Designing a minibinder against a Xenorhabdus XRE-family protein

The target is a putative XRE-family transcriptional regulator from Xenorhabdus.

Target sequence: MSTMGSRITKERNRLNINQSTFETFIECPRNSLWRYEQDEIPLEGTHLQRLAAIGFDVAYILTGNRIQIMDISIEEQGIIEQYRAMTEASRLKLQKAGNSIAYGRNRESVRLK

Starting binder sequence: SSLKEAVRRWKEDNGGRGAALAPIILSALPLFVKKGVSVAEMIQKAQNYEGEPTREELIEILMEFGFSREEAEEIVDEEIEKYPEFFPDN

Co-folded model of the target and the binder:
């Protein structure tokens, strides 16, 4: 299980940002990065604001999980795109068919209206 | 000011590389975020920039990241006016 400090290190390496840059842009004391990365001291809210502006995933740093709007597969993405391309009438027909299939009916209508 | 201190530390820690670019990034960060440019890539550029960029070079760098020439000139000239000590030859 990762720690906050280890996730700071991981994000800094992902963005290719060195120690002096990190310390400069979050306005923390010189040579203090290792304390944050070793979990000796926590980041403050103002530090997190600056890191987020730079491109750090602060939700990941805080929680260990990256925020995604949806955790969907490539297959699911394709279905969403097809649905978005449909007319409103076709979407309604698909919704009716989908409800029938998803909620365990043992028989499916041969024709969708 | 705290910006002047941050830039001084940058110059000391990075051997003077990209020193003139650092104040632009630090001072105009909200503008860069709003424009949707990659601030991390701008910072990487500053970390690796050899020498001190001229005014024209700073303008060209900002244009590479998506600013119009007019926008870039305004940003650079505003920073030179605010912090002339960071741009001694511009």
């Amino acid at each position: 299980m990762s720690t906050m400090g280890s996730r700071i290190t991981k994000e800094r390496n992902r963005l290719n940002i060195n120690q002096s840059t990190f310390e400069t842009f979050i306005e923390c004391p010189r040579n203090s990065l290792w304390r944050y990365e070793q979990d000796e001291i926590p980041l403050e809210g103002t530090h997190l604001q600056r890191l987020a502006a730079i491109g750090f995933d602060v939700a990941y740093i805080l929680t260990g999980n990256r925020i995604q709007i949806m955790d969907i597969s490539i297959e699911e993405q394709g279905i969403i795109e097809q649905y978005r391309a449909m007319t409103e009438a076709s979407r309604l027909k698909l919704q009716k068919a989908g409800n029938s299939i998803a909620y365990g009916r043992n028989r499916e209508s041969v024709r969708l209206k | 000011s705290s910006l002047k201190e941050a830039v001084r530390r940058w110059k000391e820690d990075n051997g003077g590389r990209g020193a003139a670019l650092a104040p632009i990034i630090l001072s105009a960060l909200p503008l860069f975020v709003k424009k949707g440019v990659s601030v991390a890539e701008m910072i990487q550029k500053a970390q690796n920039y050899e020498g001190e960029p001229t005014r024209e070079e700073l303008i060209e760098i900002l244009m590479e990241f998506g600013f119009s020439r007019e926008e870039a000139e305004e940003i650079v000239d505003e920073e030179i006016e605010k912090y002339p000590e960071f741009f001694p030859d511009n």

All structures and binding changes described here are computed predictions, not laboratory observations.

Round 1 tries I25L/L29I in the binder's second helix, where I25 rests against target F25 and L29 against target A53. Which is predicted to bind more tightly, this variant or the starting design? The starting design, which remains the working design. The variant cannot be placed reliably on the target. Both swaps stay hydrophobic, so side-chain shape may matter at one or both sites.

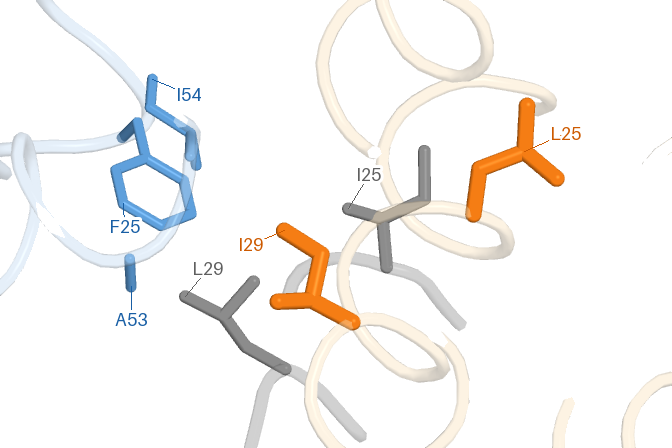
I25L/L29I beside target F25, A53 and I54, with old side chains gray, new ones orange and target residues blue. The close-ups each come from a single predicted structure, whose polar contacts are dashed; a bond that most other predictions lack is treated as absent in the text.

Round 2 tries R9E/L29F. Binder R9, in the first helix, hydrogen-bonds to the backbone of target C28 and lies against target R30 despite their shared positive charge; binder L29 touches target A53. Could these swaps give a tighter hold? No, the predicted hold is looser, with no dependable binding geometry. Losing the backbone bond or crowding position 29 might outweigh any charge attraction.

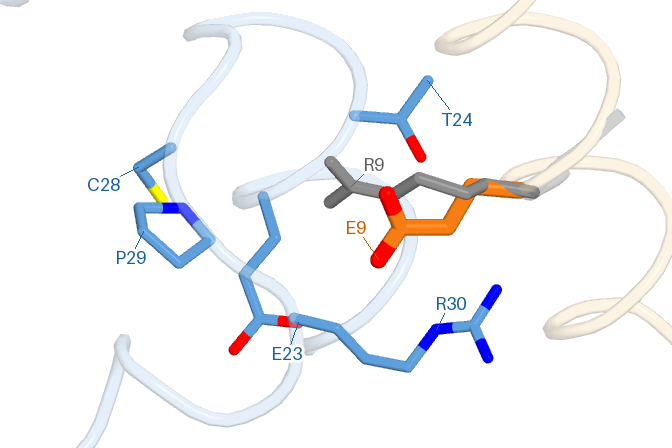
R9E, overlaid on the earlier pose, near target E23, C28 and R30.

Round 3 makes N14P in the first helix, replacing a hydrogen-bond partner of target S20. What consequence does this have for binding? Predicted binding becomes weaker, and the binder's placement is uncertain. Proline lacks a backbone amide hydrogen and may distort the helix.

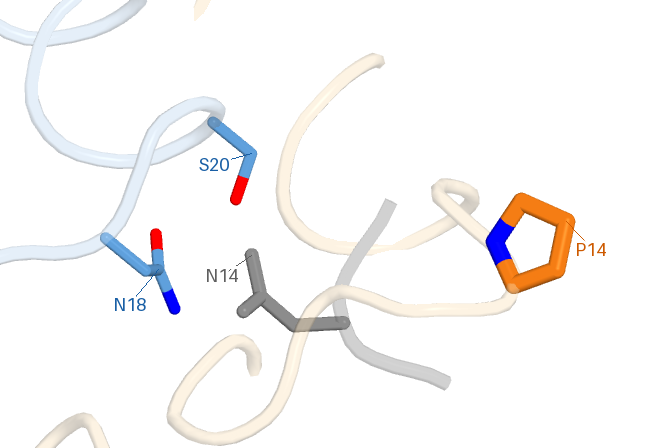
N14P, overlaid on the earlier pose, near target N18 and S20.

Round 4 tries V33I/I43V. Binder V33 touches target A53, while I43, in the binder's third helix, nestles against target T21, F25 and I54. Does the pair improve affinity? No, computed affinity drops, and no clear arrangement emerges. The shorter valine may underfill the hydrophobic patch, though V33I could also be responsible.

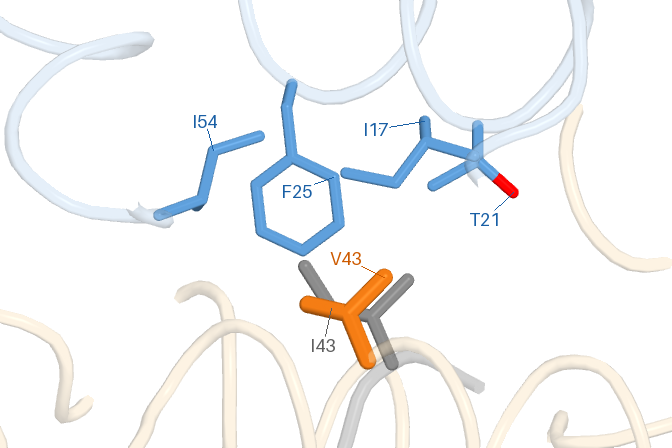
I43V among target I17, T21, F25 and I54.

Round 5 makes Q47T in the third helix. The glutamine hydrogen-bonds to target T21 and the backbones of target N16 and N18. Would the swap help or hurt? It is predicted to hurt. The new contacts are uncertain, but threonine is probably too short to span the same partners.

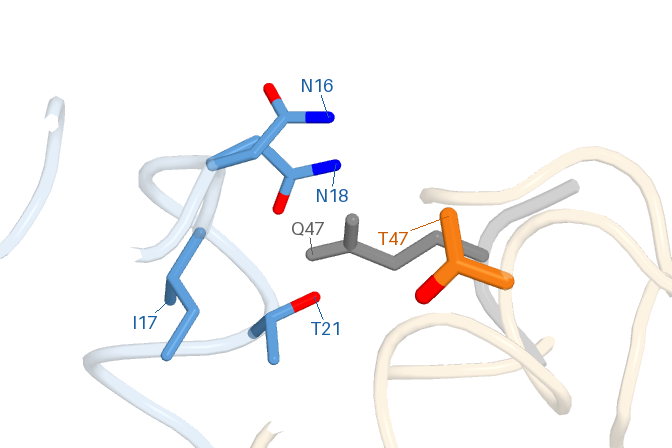
Q47T beside target N16, I17, N18 and T21.

Round 6 tries D13E/Q47R. Binder D13 touches target S20 and forms a salt bridge with target R30, and Q47 makes the bonds just described. Is the result a better or a worse binder? A worse one, by prediction, without a trustworthy pose. Arginine's side chain cannot accept hydrogen bonds as glutamine's can, which may matter, but the longer acid is also a suspect.

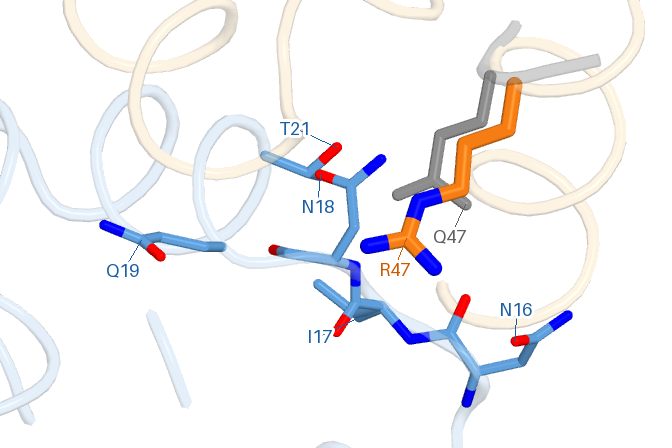
Q47R, overlaid on the earlier pose, near target N16, N18 and T21.

Round 7 tries L26Y/A40L. Binder L26 leans on target F25, and binder A40 shares a backbone-to-backbone hydrogen bond with target I54. Which should bind more tightly, the variant or the working design? The prediction favors the working design. The variant's position is unresolved; perhaps one or both larger side chains obstruct close approach.

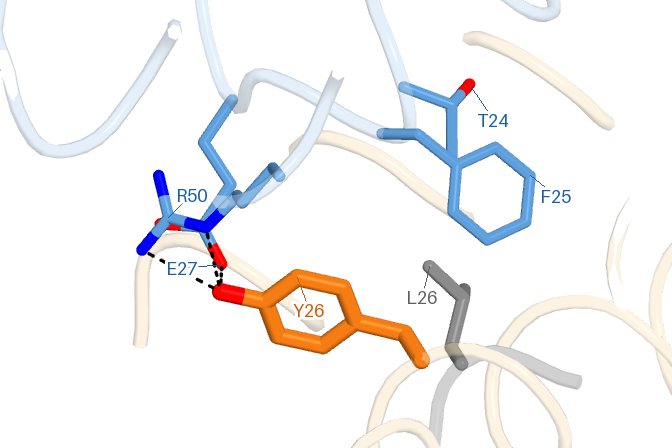
L26Y near target T24, F25, E27 and R50.

Round 8 tries W10Y/P23A. Binder W10, in the first helix, covers target T21, T24 and F25; binder P23, in the second, has no lasting target contact. Could the pair tighten the hold? Yes, the modelled hold is tighter, and both swaps enter the working design. Y10 touches target T21, and binder A40 gains packing against target I54. The smaller ring may seat more easily, or removing proline may steady the helix; the effects cannot be separated.

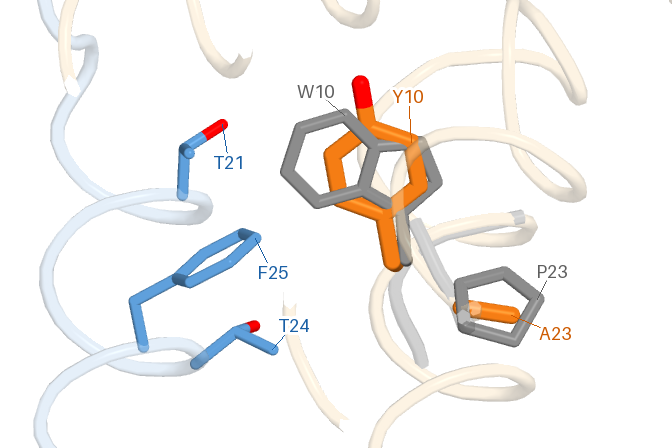
W10Y/P23A, with the old binder overlaid on the new pose, and target T21, T24 and F25.

Round 9 makes N14H. In the working design, this asparagine now hydrogen-bonds to target N18. What does the swap do to binding? Predicted binding becomes stronger, and H14 is kept. It lies against target S20 and hydrogen-bonds to target S20 and T21, which plausibly explains the gain. Binder Y10 also reaches target T24, while binder A40 loses its packing against target I54.

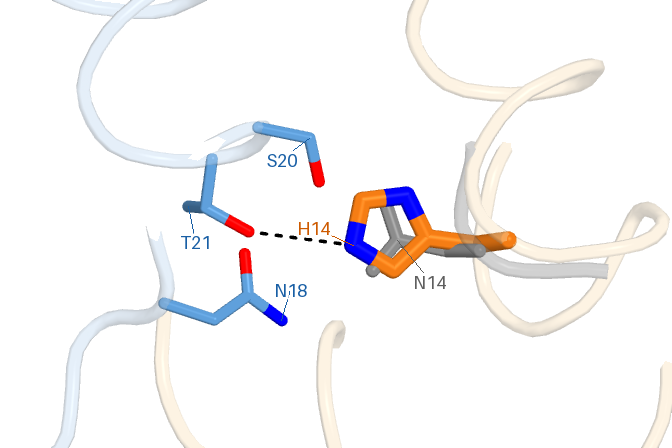
N14H beside target N18, S20 and T21.

Round 10 tries A6V/V37A. Binder A6, in the first helix, only grazes target T24, and the binder's loop residue V37 has no regular partner on the target. Does affinity improve? No, predicted affinity is about steady, and neither swap is kept. V6 settles against target T24 and binder R9 bonds to the backbone of target E23, apparently without net benefit.

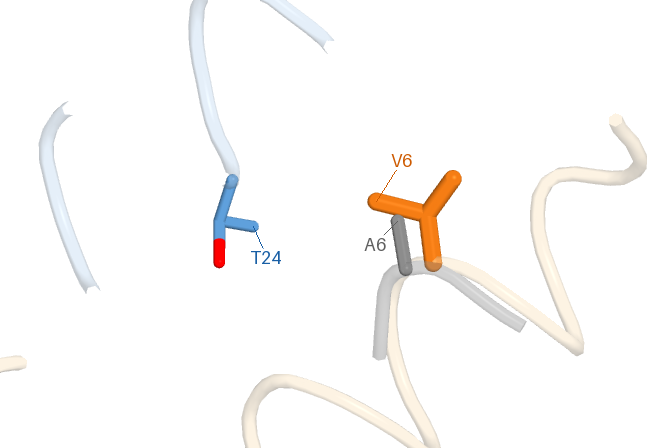
A6V beside target T24.

Round 11 makes E79D, shortening a fifth-helix residue that has no consistent contact with the target. Would this help or hurt the interaction? It hurts in the prediction. D79 makes no lasting contact either, so the contacts do not explain the result.

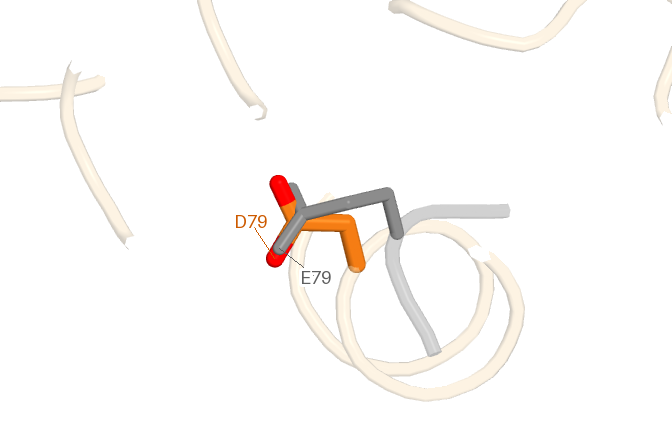
E79D, with no target residue near enough to show.

Round 12 tries I25L/I43L. Binder I25 touches target F25, and binder I43 now meets target I17, F25 and I54. Do two leucines make a better or a worse binder? A worse one is predicted. Those contacts survive, L43 adds target T21, and binder Q44 touches target N16. Nothing here accounts for the decline, though isoleucine's shape may fit better.

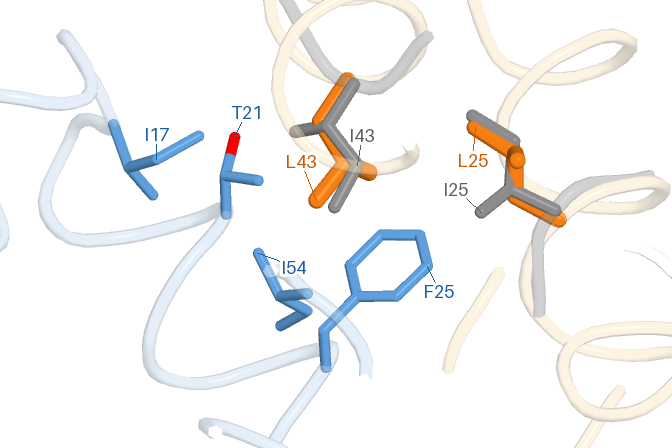
I25L/I43L among target I17, T21, F25 and I54.

Round 13 tries H14S/N48R. Binder H14 bonds to target S20 and T21, while N48, in the binder's third helix, just brushes target N16. Which binds more tightly in the model, the variant or the working design? The working design, by a wide margin. Neither new residue keeps steady contact with the target. Serine may be too small to replace histidine, but the arginine could contribute.

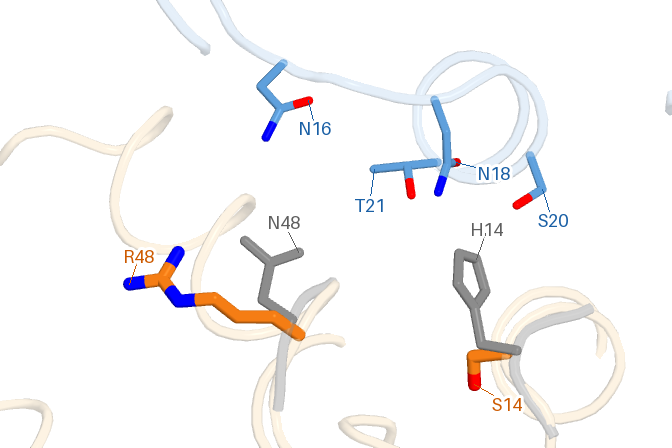
H14S/N48R near target N16, N18, S20 and T21.

Round 14 tries K34R/I43V. Binder K34, in the second helix, has no regular target partner; binder I43 sits against target I17, F25 and I54. Could these swaps give a tighter hold? No, a looser hold is expected. V43 keeps those neighbors, R34 stays unengaged, and binder S2 bonds to target E27, but binder A40 loses its backbone bond to target I54. As in round 4, valine may fit less well, though it is not tested alone.

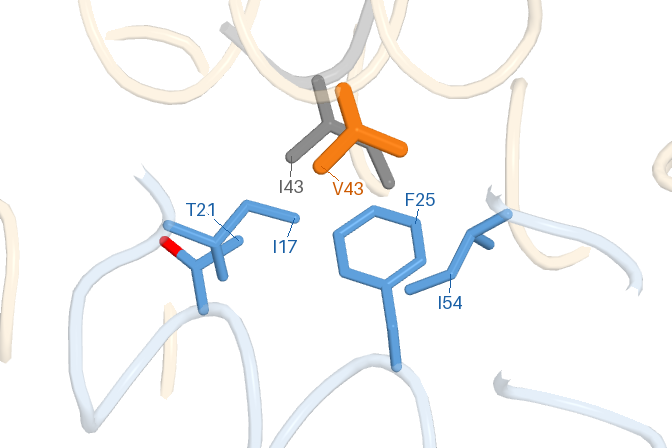
I43V against target I17, T21, F25 and I54.

Round 15 tries A40G/N48K. Binder A40 touches target L15 besides bonding to the backbone of target I54, and binder N48 skims target N16. What follows for binding? Computed binding becomes much weaker. G40 keeps the backbone bond but loses target L15, while K48 still only skims target N16. Glycine may cost both packing and helix stability, although this and round 13 also share a positive charge at position 48.

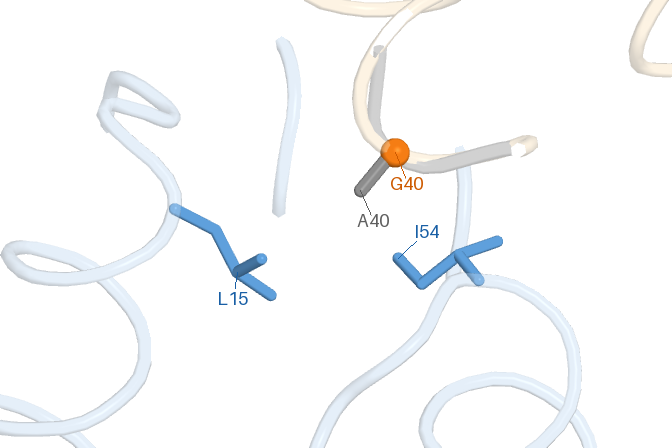
A40G beside target L15 and I54.

Round 16 tries L26F/I43W. Both original residues press on target F25, and I43 also meets target I17 and I54. Do aromatic rings improve affinity here? No, predicted affinity drops sharply, and the complex has no reliable arrangement. The patch probably lacks room for one or both rings.

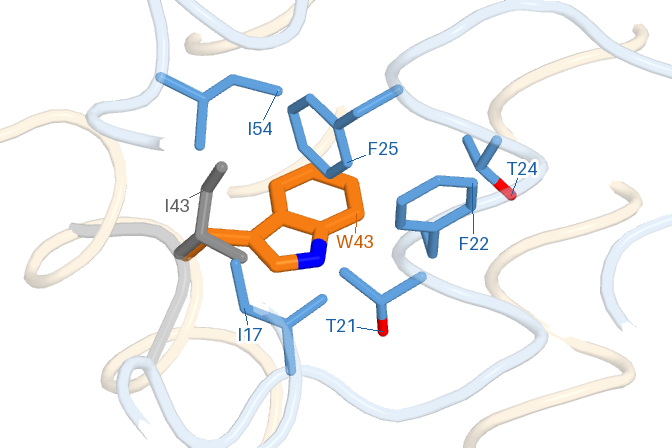
I43W, overlaid on the earlier pose, near target I17, T21, F25 and I54.

Round 17 tries E12D/L26A. Binder E12, in the first helix, forms a salt bridge with target R30, and binder L26 contacts target F25. Would shortening both help or hurt? The model says it hurts. A26 still touches target F25, but D12 loses the bridge, and binder H14 loses its packing on target S20 and bond to target T21. New contacts from binder L3, A6 and L29 to target E27, T24 and I54, respectively, apparently do not compensate.

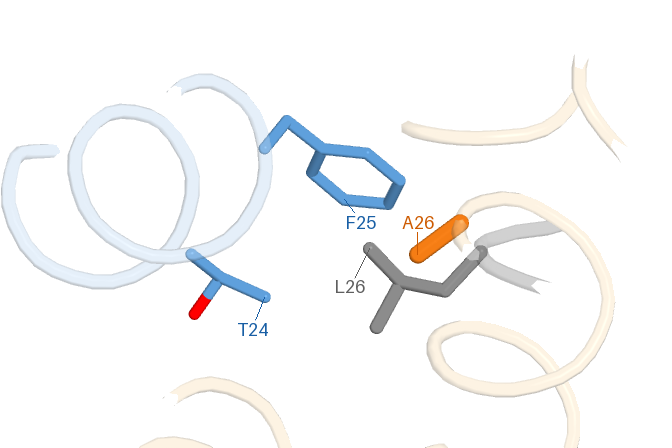
L26A beside target T24 and F25.

Round 18 tries A6L/H14L. Binder A6 grazes target T24, and binder H14 bonds to target S20 and T21. Is this a better or a worse binder? A better one is predicted, and both swaps are kept. L6 rests on target E27, whereas L14 hardly reaches target S20. Binder Y10 now touches target S20 and bonds to target T21, binder R9 bonds to the backbone of target E23, and binder I43 loses target I17. Tyrosine may be taking over histidine's role while L6 extends the interface, but neither swap can be credited alone.

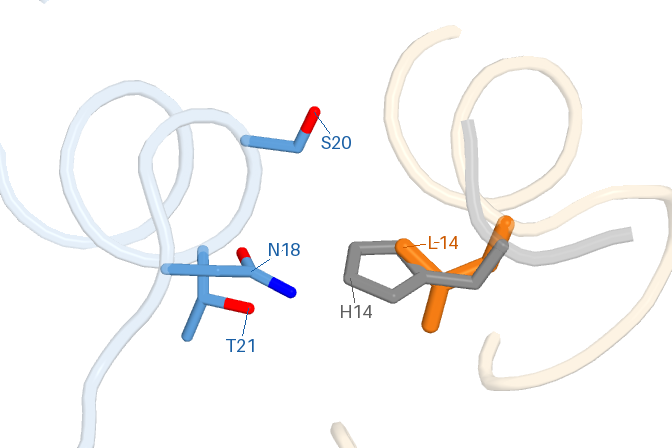
H14L near target N18, S20 and T21.

The best design overall carries A6L/W10Y/N14L/P23A. It is predicted to bind far better than the start, with a confidently modelled interface.

Final binder sequence: SSLKELVRRYKEDLGGRGAALAAIILSALPLFVKKGVSVAEMIQKAQNYEGEPTREELIEILMEFGFSREEAEEIVDEEIEKYPEFFPDN

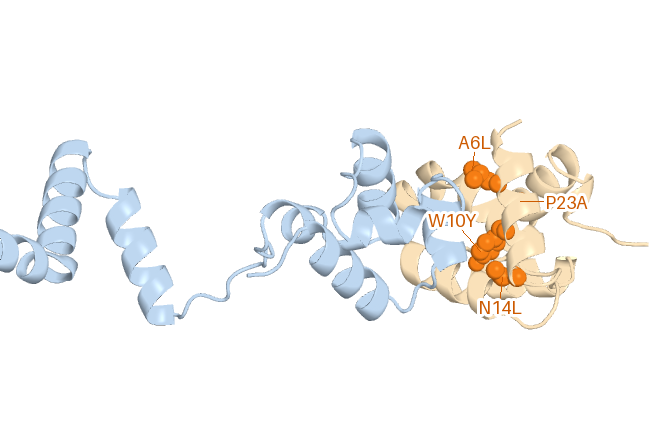
The final complex, with the target pale blue, the binder pale orange and side chains that differ from the start as orange spheres.

For this target, the predictions favor medium-sized aliphatic side chains on its hydrophobic patch: binder I25, L26 and I43 against target F25, and binder V39 and I43 against target I54. Beside them, a small alanine suits binder position 40, whose backbone bonds to target I54. Binder glutamines Q44 and Q47 supply amides that reach the target backbone at L15, N16 and N18, with Q47 also bonding to target T21.

Along the binder's first helix, they favor L6 against target E27, Y10 across target S20, T21, T24 and F25, R9 bonding to the target backbone, and the acids E12 and D13 pairing with target R30. Binder position 14 accommodates histidine or, alongside L6, leucine, so it need not form hydrogen bonds itself.

The predictions argue against proline at binder position 14, threonine at 47 and, for unclear reasons, aspartate at 79. With less certainty, since these swaps come in pairs, they also discourage reshaping or resizing the residues around target F25, glycine or leucine at binder position 40, a shorter acid at 12 and a positive charge at 48.